# Fitting a nanobody to a Helcococcus UPF0102 protein

The target is UPF0102 protein EQF91_01985 from Helcococcus. Its binding site spans a helical face and neighboring strands and loops, mixing hydrophobic side chains with many lysines and arginines.

Target sequence: MNKLMGKLGEEIACRYLIKNDYKILERNYATKFAEVDIIAIKNMTIVIVEVKTRKNSDVLHASQAVDYRKIKKLKTIALYYIDQNNLYDYNLRFDIIECYWQRKKINHIINAF

Starting nanobody (VHH): EVQLVESGGGVVQPGGSLRLSCAASGFAISDHPMYWYRQAAGIERELIASIGYDGRINYVDSVKGRFTISRDNSENTMYLQMNSLRAEDTGLYYCASFEVPVSGGESYFTEYWGQGTLVTVSS

Folding the sequences together gives this model.
């Protein structure tokens, strides 16, 4: 796997969000415990976005089971980000964007977890 | 109509240099991420260098330190400066970009590709 393909998926996701009226607040936001791919904002909602970059869509559609450890980490980072930036008046939402490069498909799963 | 046209390929000895150009029309390169790919005979096309919306630049390890991607927004042209060329750098070099339509839910992105420019590193 070419290491740049994951970064390509993140660029596609960022472009998708911008074209859909989101503002990108952070890319690859990290604490010592974990990393968030994208933090975006739209209409008083802060959106934590996990980007999944795949060659094929077929395998993962049936197995989009939630990784509970990753979810816990993402929720912790989201609360930390809100506290550090005094964003207490905003709603918080967690999305997944799947980028399938072979089929050139973007799948935005709103409120994924 | 979006077009990407590569130029600057040629034959060079190992250790030599070439500068590739990617002239874009139909969109502003300042508003789009831009990519260089290469394809050696019998091998799948490989993404080797990128410059993102915000100017963030990335390379694969095999070209890092030898290749430099850049862009000139006034000329609407992206460049790839290739130094210290090796035989394994021989191949067709393509520039690429993409566009995402405005819509939610399931969407498809569009890839734009040039025709390629040939680089031959001959010992």
């Amino acid at each position: 796997m070419n290491k740049l393909m994951g970064k390509l998926g993140e660029e596609i996701a960022c472009r998708y969000l911008i074209k859909n009226d989101y503002k990108i607040l952070e890319r690859n936001y990290a604490t010592k415990f974990a990393e968030v791919d994208i933090i975006a904002i739209k209409n008083m909602t802060i959106v934590i976005v996990e980007v999944k970059t795949r060659k094929n869509s077929d395998v993962l559609h049936a197995s989009q089971a939630v990784d509970y450890r990753k979810i816990k980490k993402l929720k912790t980072i989201a609360l930390y980000y809100i506290d550090q930036n005094n964003l207490y008046d905003y709603n918080l939402r967690f999305d997944i964007i799947e980028c399938y490069w072979q089929r050139k498909k973007i799948n935005h799963i709103i409120n994924a977890f | 109509e979006v077009q990407l046209v590569e130029s600057g390929g040629g034959v060079v000895q190992p250790g030599g240099s070439l500068r590739l150009s990617c002239a874009a029309s139909g969109f502003a390169i300042s508003d789009h991420p831009m990519y260089w790919y290469r394809q050696a005979a019998g091998i799948e096309r490989e993404l080797i260098a990128s410059i993102g919306y915000d100017g963030r630049i990335n390379y694969v390890d095999s070209v890092k330190g030898r290749f430099t991607i850049s862009r000139d927004n006034s000329e609407n042209t992206m460049y790839l400066q290739m130094n210290s060329l090796r035989a394994e750098d021989t191949g067709l070099y393509y520039c690429a970009s993409f566009e995402v339509p405005v819509s939610g839910g399931e969407s498809y992105f569009t890839e734009y590709w040039g025709q390629g420019t040939l680089v031959t590193v001959s010992s």

All structures and binding changes here are a model's predictions, not measurements. Numbering is sequential along each chain, with no antibody scheme. Each round alters the parent sequence, meaning the best binder design so far.

## CDR3 and the charged rim

Problem: Round 1 makes F109W in CDR3. The phenylalanine rests against target I12, W101, K104 and I106, sharing a backbone hydrogen bond with K104. Does the substitution help, hurt or do neither?

Solution: It helps predicted binding and enters the parent sequence. Tryptophan keeps those contacts and adds target C99, Y100 and K105, so its larger ring probably fills this patch better.

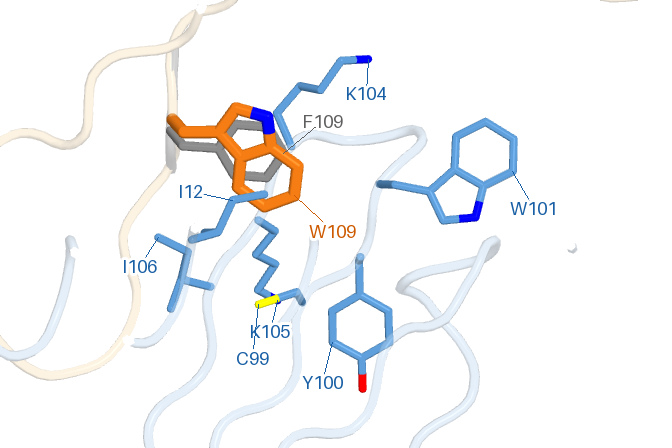
F109W, old side chain gray and new orange, with target I12, C99, Y100, W101, K104, K105 and I106 in blue. Each close-up shows one of several predicted models, with close polar atoms joined by dashes; only those that persist from model to model count as bonds in the text.

Problem: Round 2 pairs R56D in CDR2 with E111K in CDR3. Binder R56 lies against the like-charged target R27, while E111 forms a salt bridge with target K104. Could you say whether the pair improves or spoils binding?

Solution: It spoils predicted binding badly, leaving no reliable bound structure. Placing lysine beside target K104 may turn attraction into repulsion, but neither substitution is tested alone.

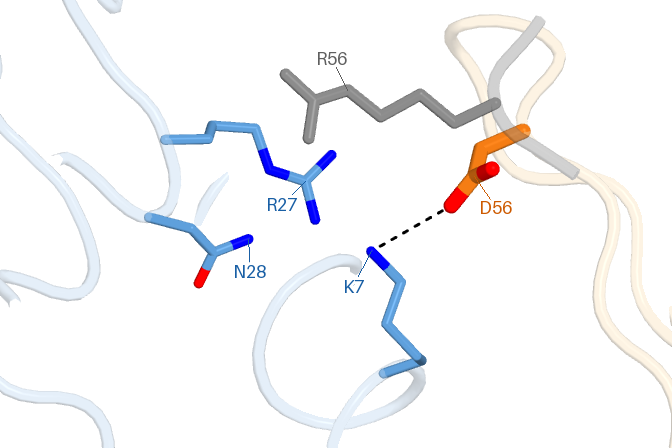
R56D with target K7, R27 and N28.

Problem: Round 3 makes E99R and S103T in CDR3. Binder E99 forms salt bridges with target R15 and K19, and the S103 backbone hydrogen-bonds to target N20. Which bin fits: stronger binder, weaker binder or no change?

Solution: Weaker binder, as modelled. R99 finds no lasting partner, and T103 only grazes target Y16 and N20. Arginine plausibly suits this positive patch poorly, though threonine may share the blame.

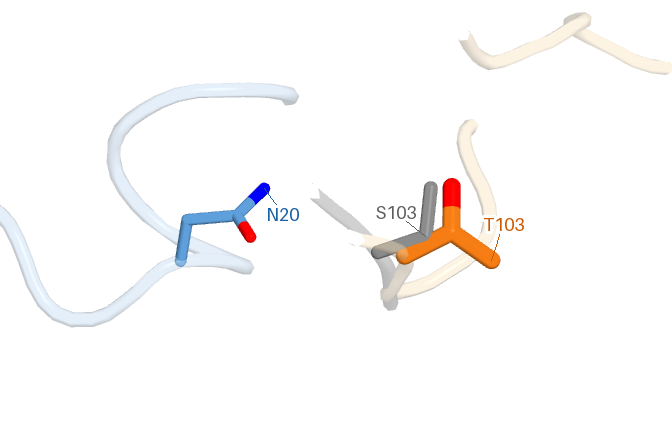
S103T with target N20.

## Along the target helix

Problem: Round 4 combines G52S in CDR2 with V102I in CDR3. The old residues just brush target E11 and K19, respectively. Is the variant predicted to strengthen or weaken binding?

Solution: It is predicted to strengthen it, and both substitutions are carried forward. S52 lightly touches target E11 and R27, while I102 settles against target K19. Isoleucine's extra carbon may improve packing along the lysine, although serine could also contribute.

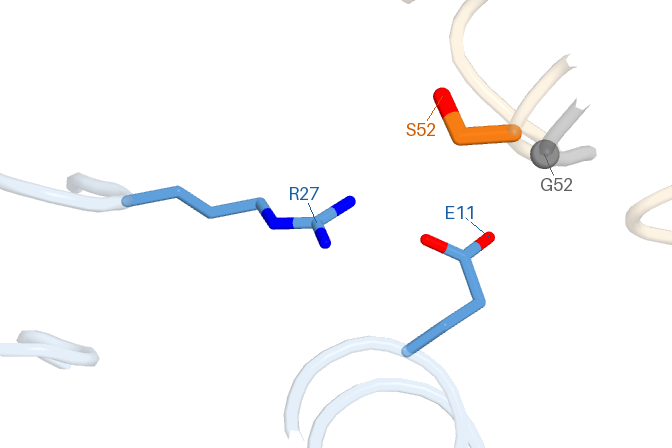
G52S with target E11 and R27.

Problem: Round 5 makes H32N in CDR1, where histidine leans on target R15 and hydrogen-bonds to it. I need a binder at least as good as the parent sequence. Does this one clear that bar?

Solution: No, its predicted binding falls short. N32 scarcely reaches target R15, and binder E99 loses both salt bridges, although binder L47 and Y53 gain packing. A disturbed network around the arginine is a possible, but incomplete, explanation.

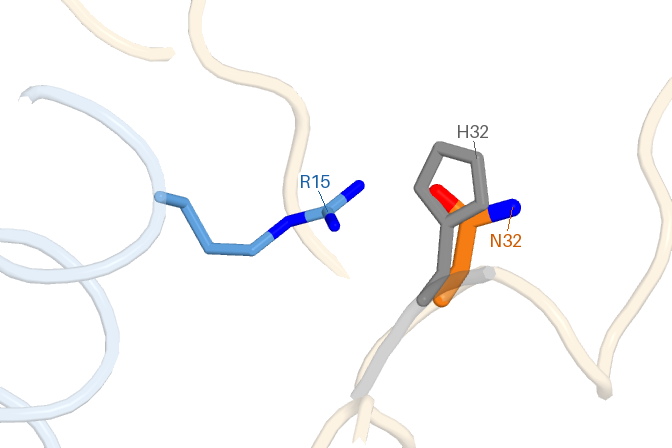
H32N with target R15.

Problem: Round 6 makes E99M and Y108H in CDR3. The glutamate pairs with target R15 and K19, and the tyrosine rests on target K105. Would swapping the parent sequence for this variant improve binding?

Solution: No, it is a predicted setback. H108 still meets target K105, but M99 holds no stable contact. Target R15 gains binder Y53 while losing its hydrogen bond to H32 and its packing with F98. Either that rearrangement or the smaller ring at 108 could be responsible.

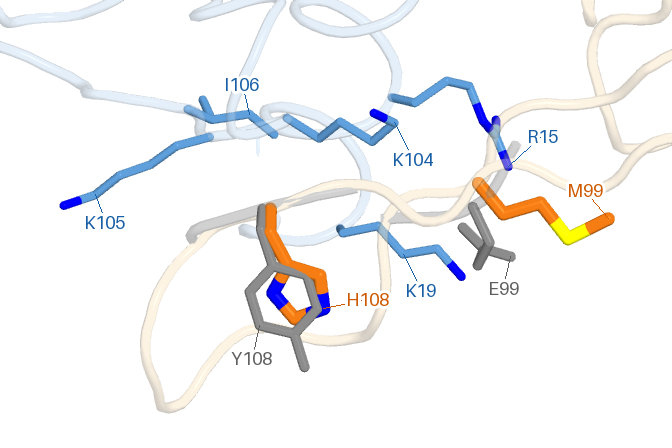
Y108H and E99M with target R15, K19, K104, K105 and I106.

Problem: Round 7 joins N58D in CDR2 with V100I in CDR3. Binder N58 touches target K7, and V100 sits against target R15, Y16 and I106. How would you rate the pair: helpful, harmful or neutral?

Solution: Neutral in the prediction, so the parent sequence stays. D58 gains a salt bridge to target K7 and contact with L4, and I100 trades target I106 for K19. Binder H32 and E99 lose their bonds to target R15, perhaps offsetting the gains.

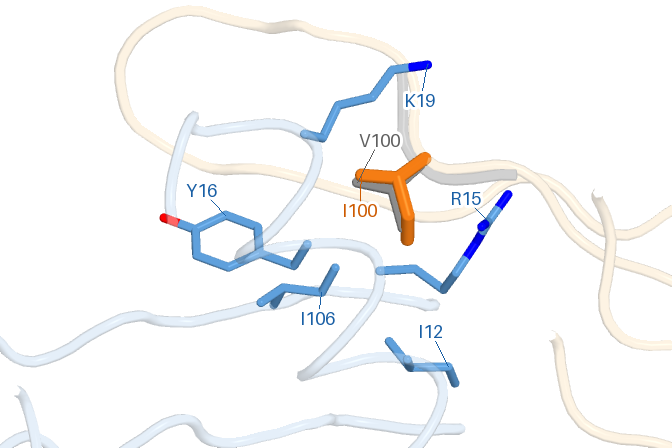
V100I with target I12, R15, Y16, K19 and I106.

Problem: Round 8 makes D31N in CDR1, at a residue whose backbone hydrogen-bonds to target R15. Can you tell whether this improves or spoils binding?

Solution: It seems to do neither in the model and is not kept. The bond survives, presumably because it does not depend on the side chain.

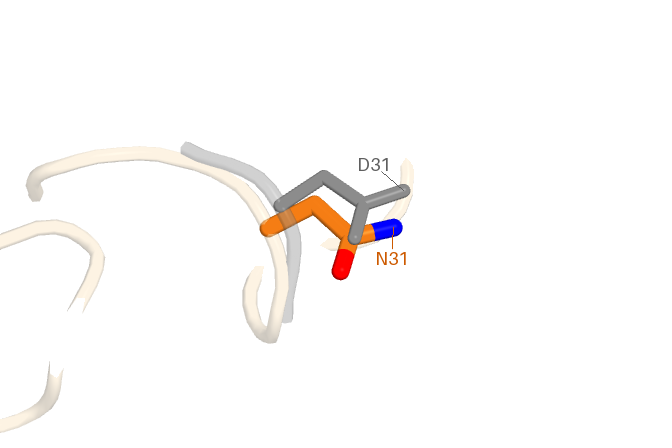
D31N, with no target residue near enough to draw.

## The target strands and the CDR2 flank

Problem: Round 9 combines N58Y with W109Q. Binder N58 touches target K7, while W109 lies among target I12, C99, W101, K104, K105 and I106. Is this a stronger binder, a weaker binder or no change?

Solution: A far weaker binder by prediction, and one that cannot be placed with confidence. Exchanging the broad tryptophan ring for polar glutamine is the likely cause, though N58Y is not excluded.

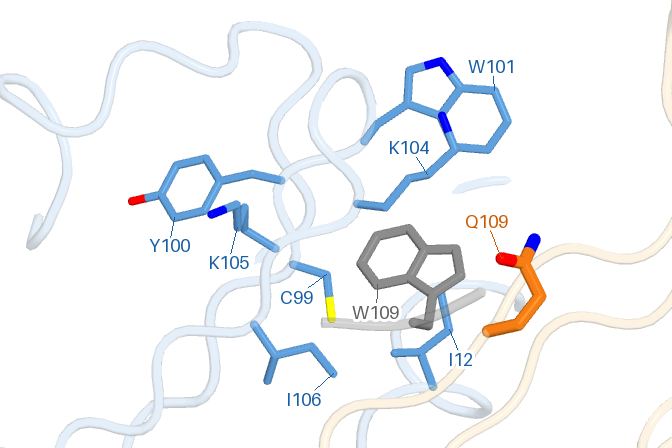
W109Q laid onto the earlier design's pose, with target I12, C99, Y100, W101, K104, K105 and I106.

Problem: Round 10 makes S52H in CDR2, where serine skims target E11 and R27. Is binding expected to strengthen or weaken?

Solution: It is expected to weaken. Histidine presses against target E11, which gains a salt bridge to binder R56. However, binder Y53 loses its backbone hydrogen bond to E11 and its packing with target E11 and I18, suggesting that the bulkier residue displaces its neighbor.

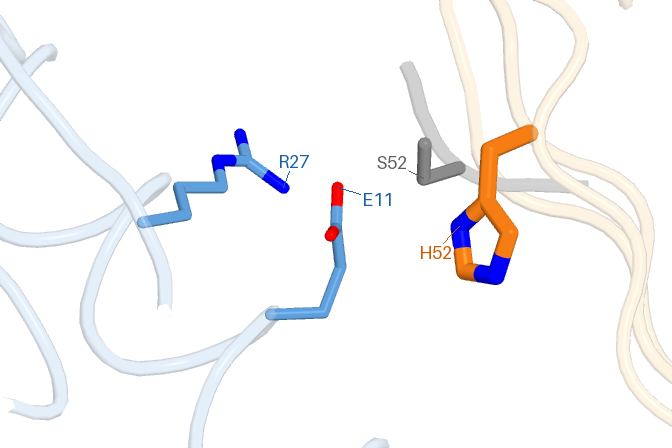
S52H with target E11 and R27.

Problem: Round 11 makes Y108R in CDR3, replacing a ring that lies on target K105. Does the variant at least equal the parent sequence?

Solution: No, its computed binding is weaker. R108 touches target K104 and hydrogen-bonds to the backbone of target R103, but sits near that arginine's positive charge. Repulsion may outweigh the new bond, and binder S107 also loses contact with target Y16.

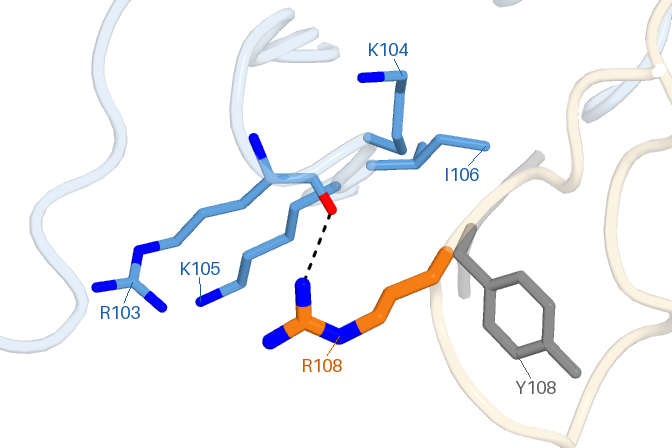
Y108R with target R103, K104, K105 and I106.

Problem: Round 12 pairs S107E with W109Q in CDR3. Binder S107 touches target Y16 and bonds backbone to backbone with target I106, while W109 covers the patch around target I12 and W101. Would adopting this variant improve binding?

Solution: No, it is a large predicted setback, with no trustworthy bound arrangement. Both variants carrying W109Q fare this way, which points to the tryptophan without isolating it.

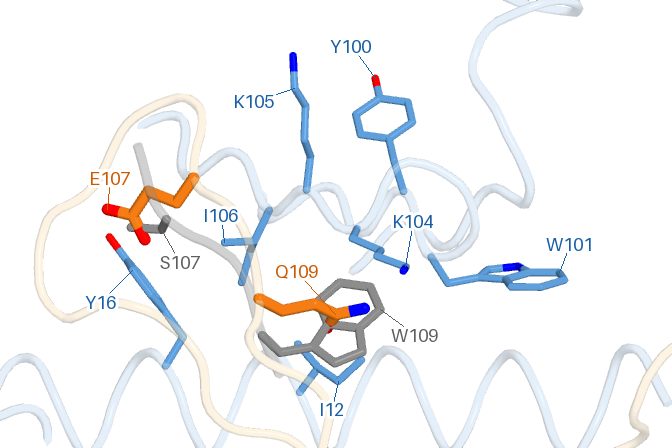
W109Q and S107E with target I12, Y16, Y100, W101, K104, K105 and I106.

## Across CDR3 and CDR1

Problem: Round 13 makes E99T and V100I in CDR3. The glutamate bridges to target R15 and K19, and the valine contacts target R15, Y16 and I106. Does the pair help, hurt or leave binding alone?

Solution: Predicted binding is about the same, and neither is kept. T99 has no consistent partner, while I100 meets target R15, Y16 and K19. The salt bridges thus look dispensable here, so their loss alone may not explain rounds 3 and 6.

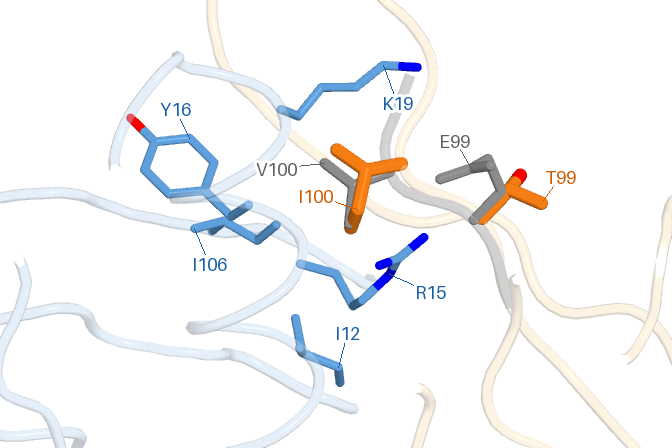
V100I and E99T with target I12, R15, Y16, K19 and I106.

Problem: Round 14 makes G104P and T110I in CDR3, where neither old residue keeps in contact with the target. Would you expect them to improve or spoil binding?

Solution: They improve predicted binding, and both join the parent sequence. Neither new residue touches the target consistently, so contacts do not explain the gain. Proline may stiffen the loop in a useful shape, but that is conjecture, and isoleucine could matter too.

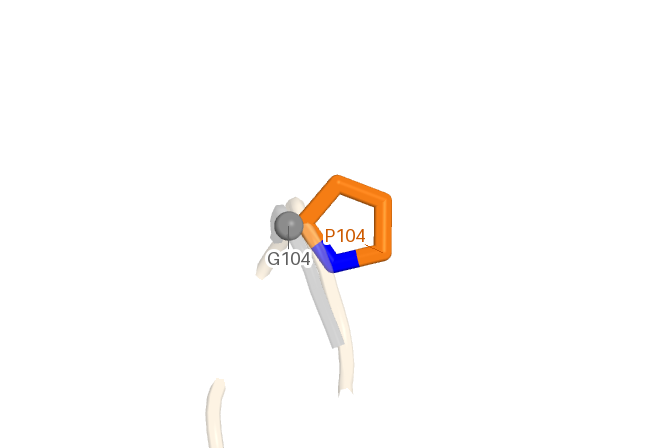
G104P, with no target residue close enough to show.

Problem: Round 15 combines Y35H in CDR1 with F98V in CDR3. Both old rings touch target L8, and F98 also meets target E11, I12 and R15. Where does the variant belong: stronger, weaker or unchanged?

Solution: Weaker, as computed. H35 retains target L8, but V98 only grazes target I12 and R15, and binder H32 loses its hold on R15. Valine is probably too short to replace the ring, though Y35H may contribute.

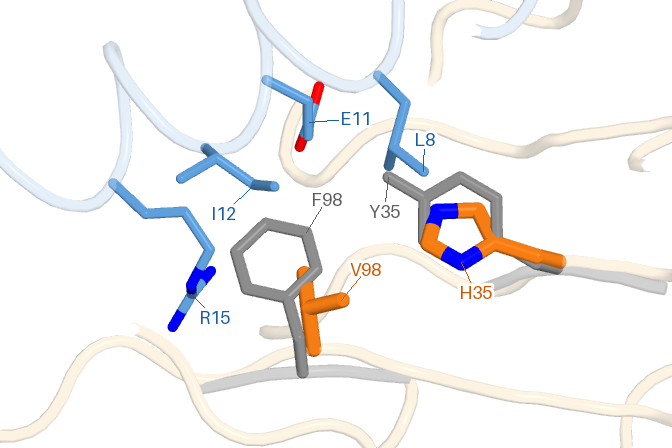
F98V and Y35H with target L8, E11, I12 and R15.

Problem: Round 16 makes H32S in CDR1, replacing the histidine that rests on and hydrogen-bonds to target R15. Is this predicted to strengthen or weaken binding?

Solution: Neither; predicted binding stays about level, and the parent sequence stands. S32 makes no persistent contact, binder D31 and E99 lose their bonds to the target, and binder Y53 gains target R15. Histidine therefore seems replaceable, and the contacts do not show why serine is tolerated when asparagine is not.

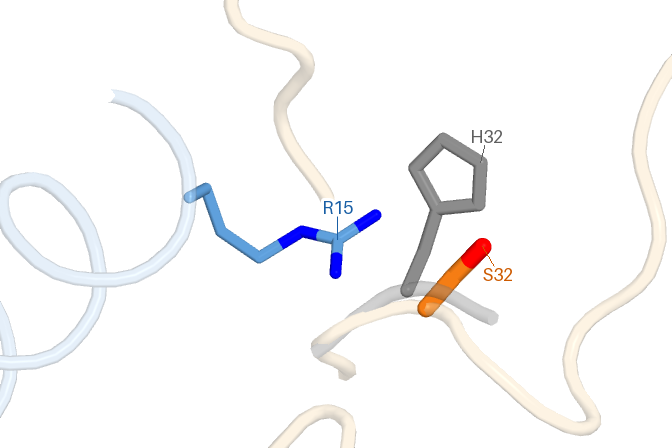
H32S with target R15.

Problem: Round 17 makes E106Y and E111W in CDR3. These glutamates form salt bridges with target K105 and K104, respectively. Does the variant meet the bar set by the parent sequence?

Solution: Yes, it roughly matches it in predicted binding, but is not adopted. Y106 lies against target K105, and W111 against target L8 and K104. Aromatic packing may compensate for the lost charge pairs.

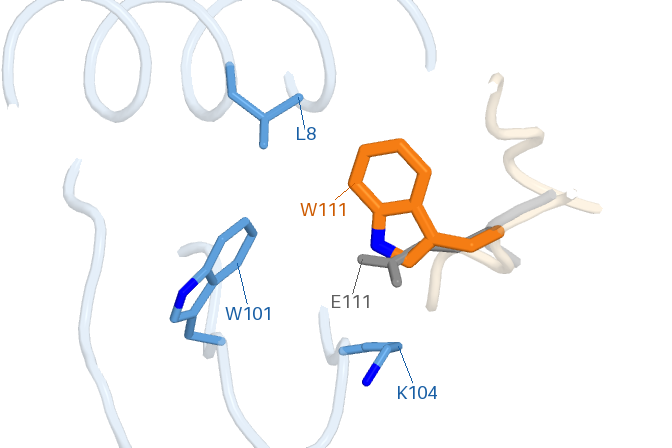
E111W with target L8, W101 and K104.

## The whole interface

The best design comes from round 14 and carries G52S, V102I, G104P, F109W and T110I. Its predicted binding is far better than the starting design's, and its interface is modelled with confidence.

Final sequence: EVQLVESGGGVVQPGGSLRLSCAASGFAISDHPMYWYRQAAGIERELIASISYDGRINYVDSVKGRFTISRDNSENTMYLQMNSLRAEDTGLYYCASFEVPISPGESYWIEYWGQGTLVTVSS

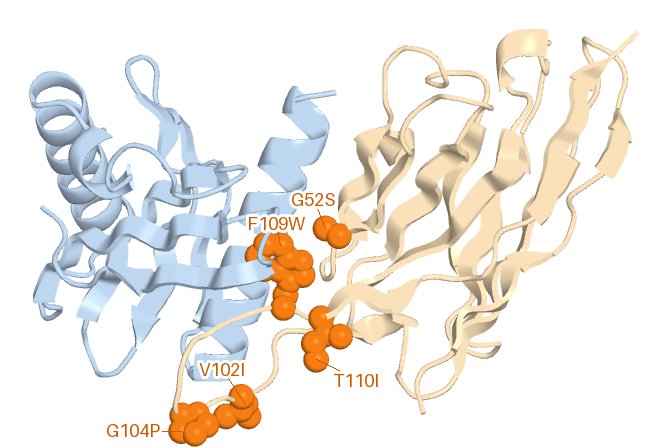
The final complex, target pale blue and binder pale orange, with side chains that differ from the start as orange spheres.

The predictions favor a large aromatic at binder position 109, where tryptophan spans target I12 and the region around W101 and I106. Backbone hydrogen bonds from binder 107 and 109 fasten CDR3 to the target strand. Along the helix, the favored design places hydrophobic F98, V100 and I102, with a small side chain at 52 leaving room for Y53. It also carries P104 and I110, which help as a pair for unclear reasons.

Acidic binder residues at 54, 99, 106 and 111 complement the target's arginines and lysines, although some uncharged replacements at the last three are tolerated in paired substitutions. Position 32 accepts histidine or serine. The predictions argue against asparagine at 32, histidine at 52 and arginine at 108. With less certainty, because these come in pairs, they also discourage positive charge at 99 or 111, shrinking F98 and replacing W109 with glutamine.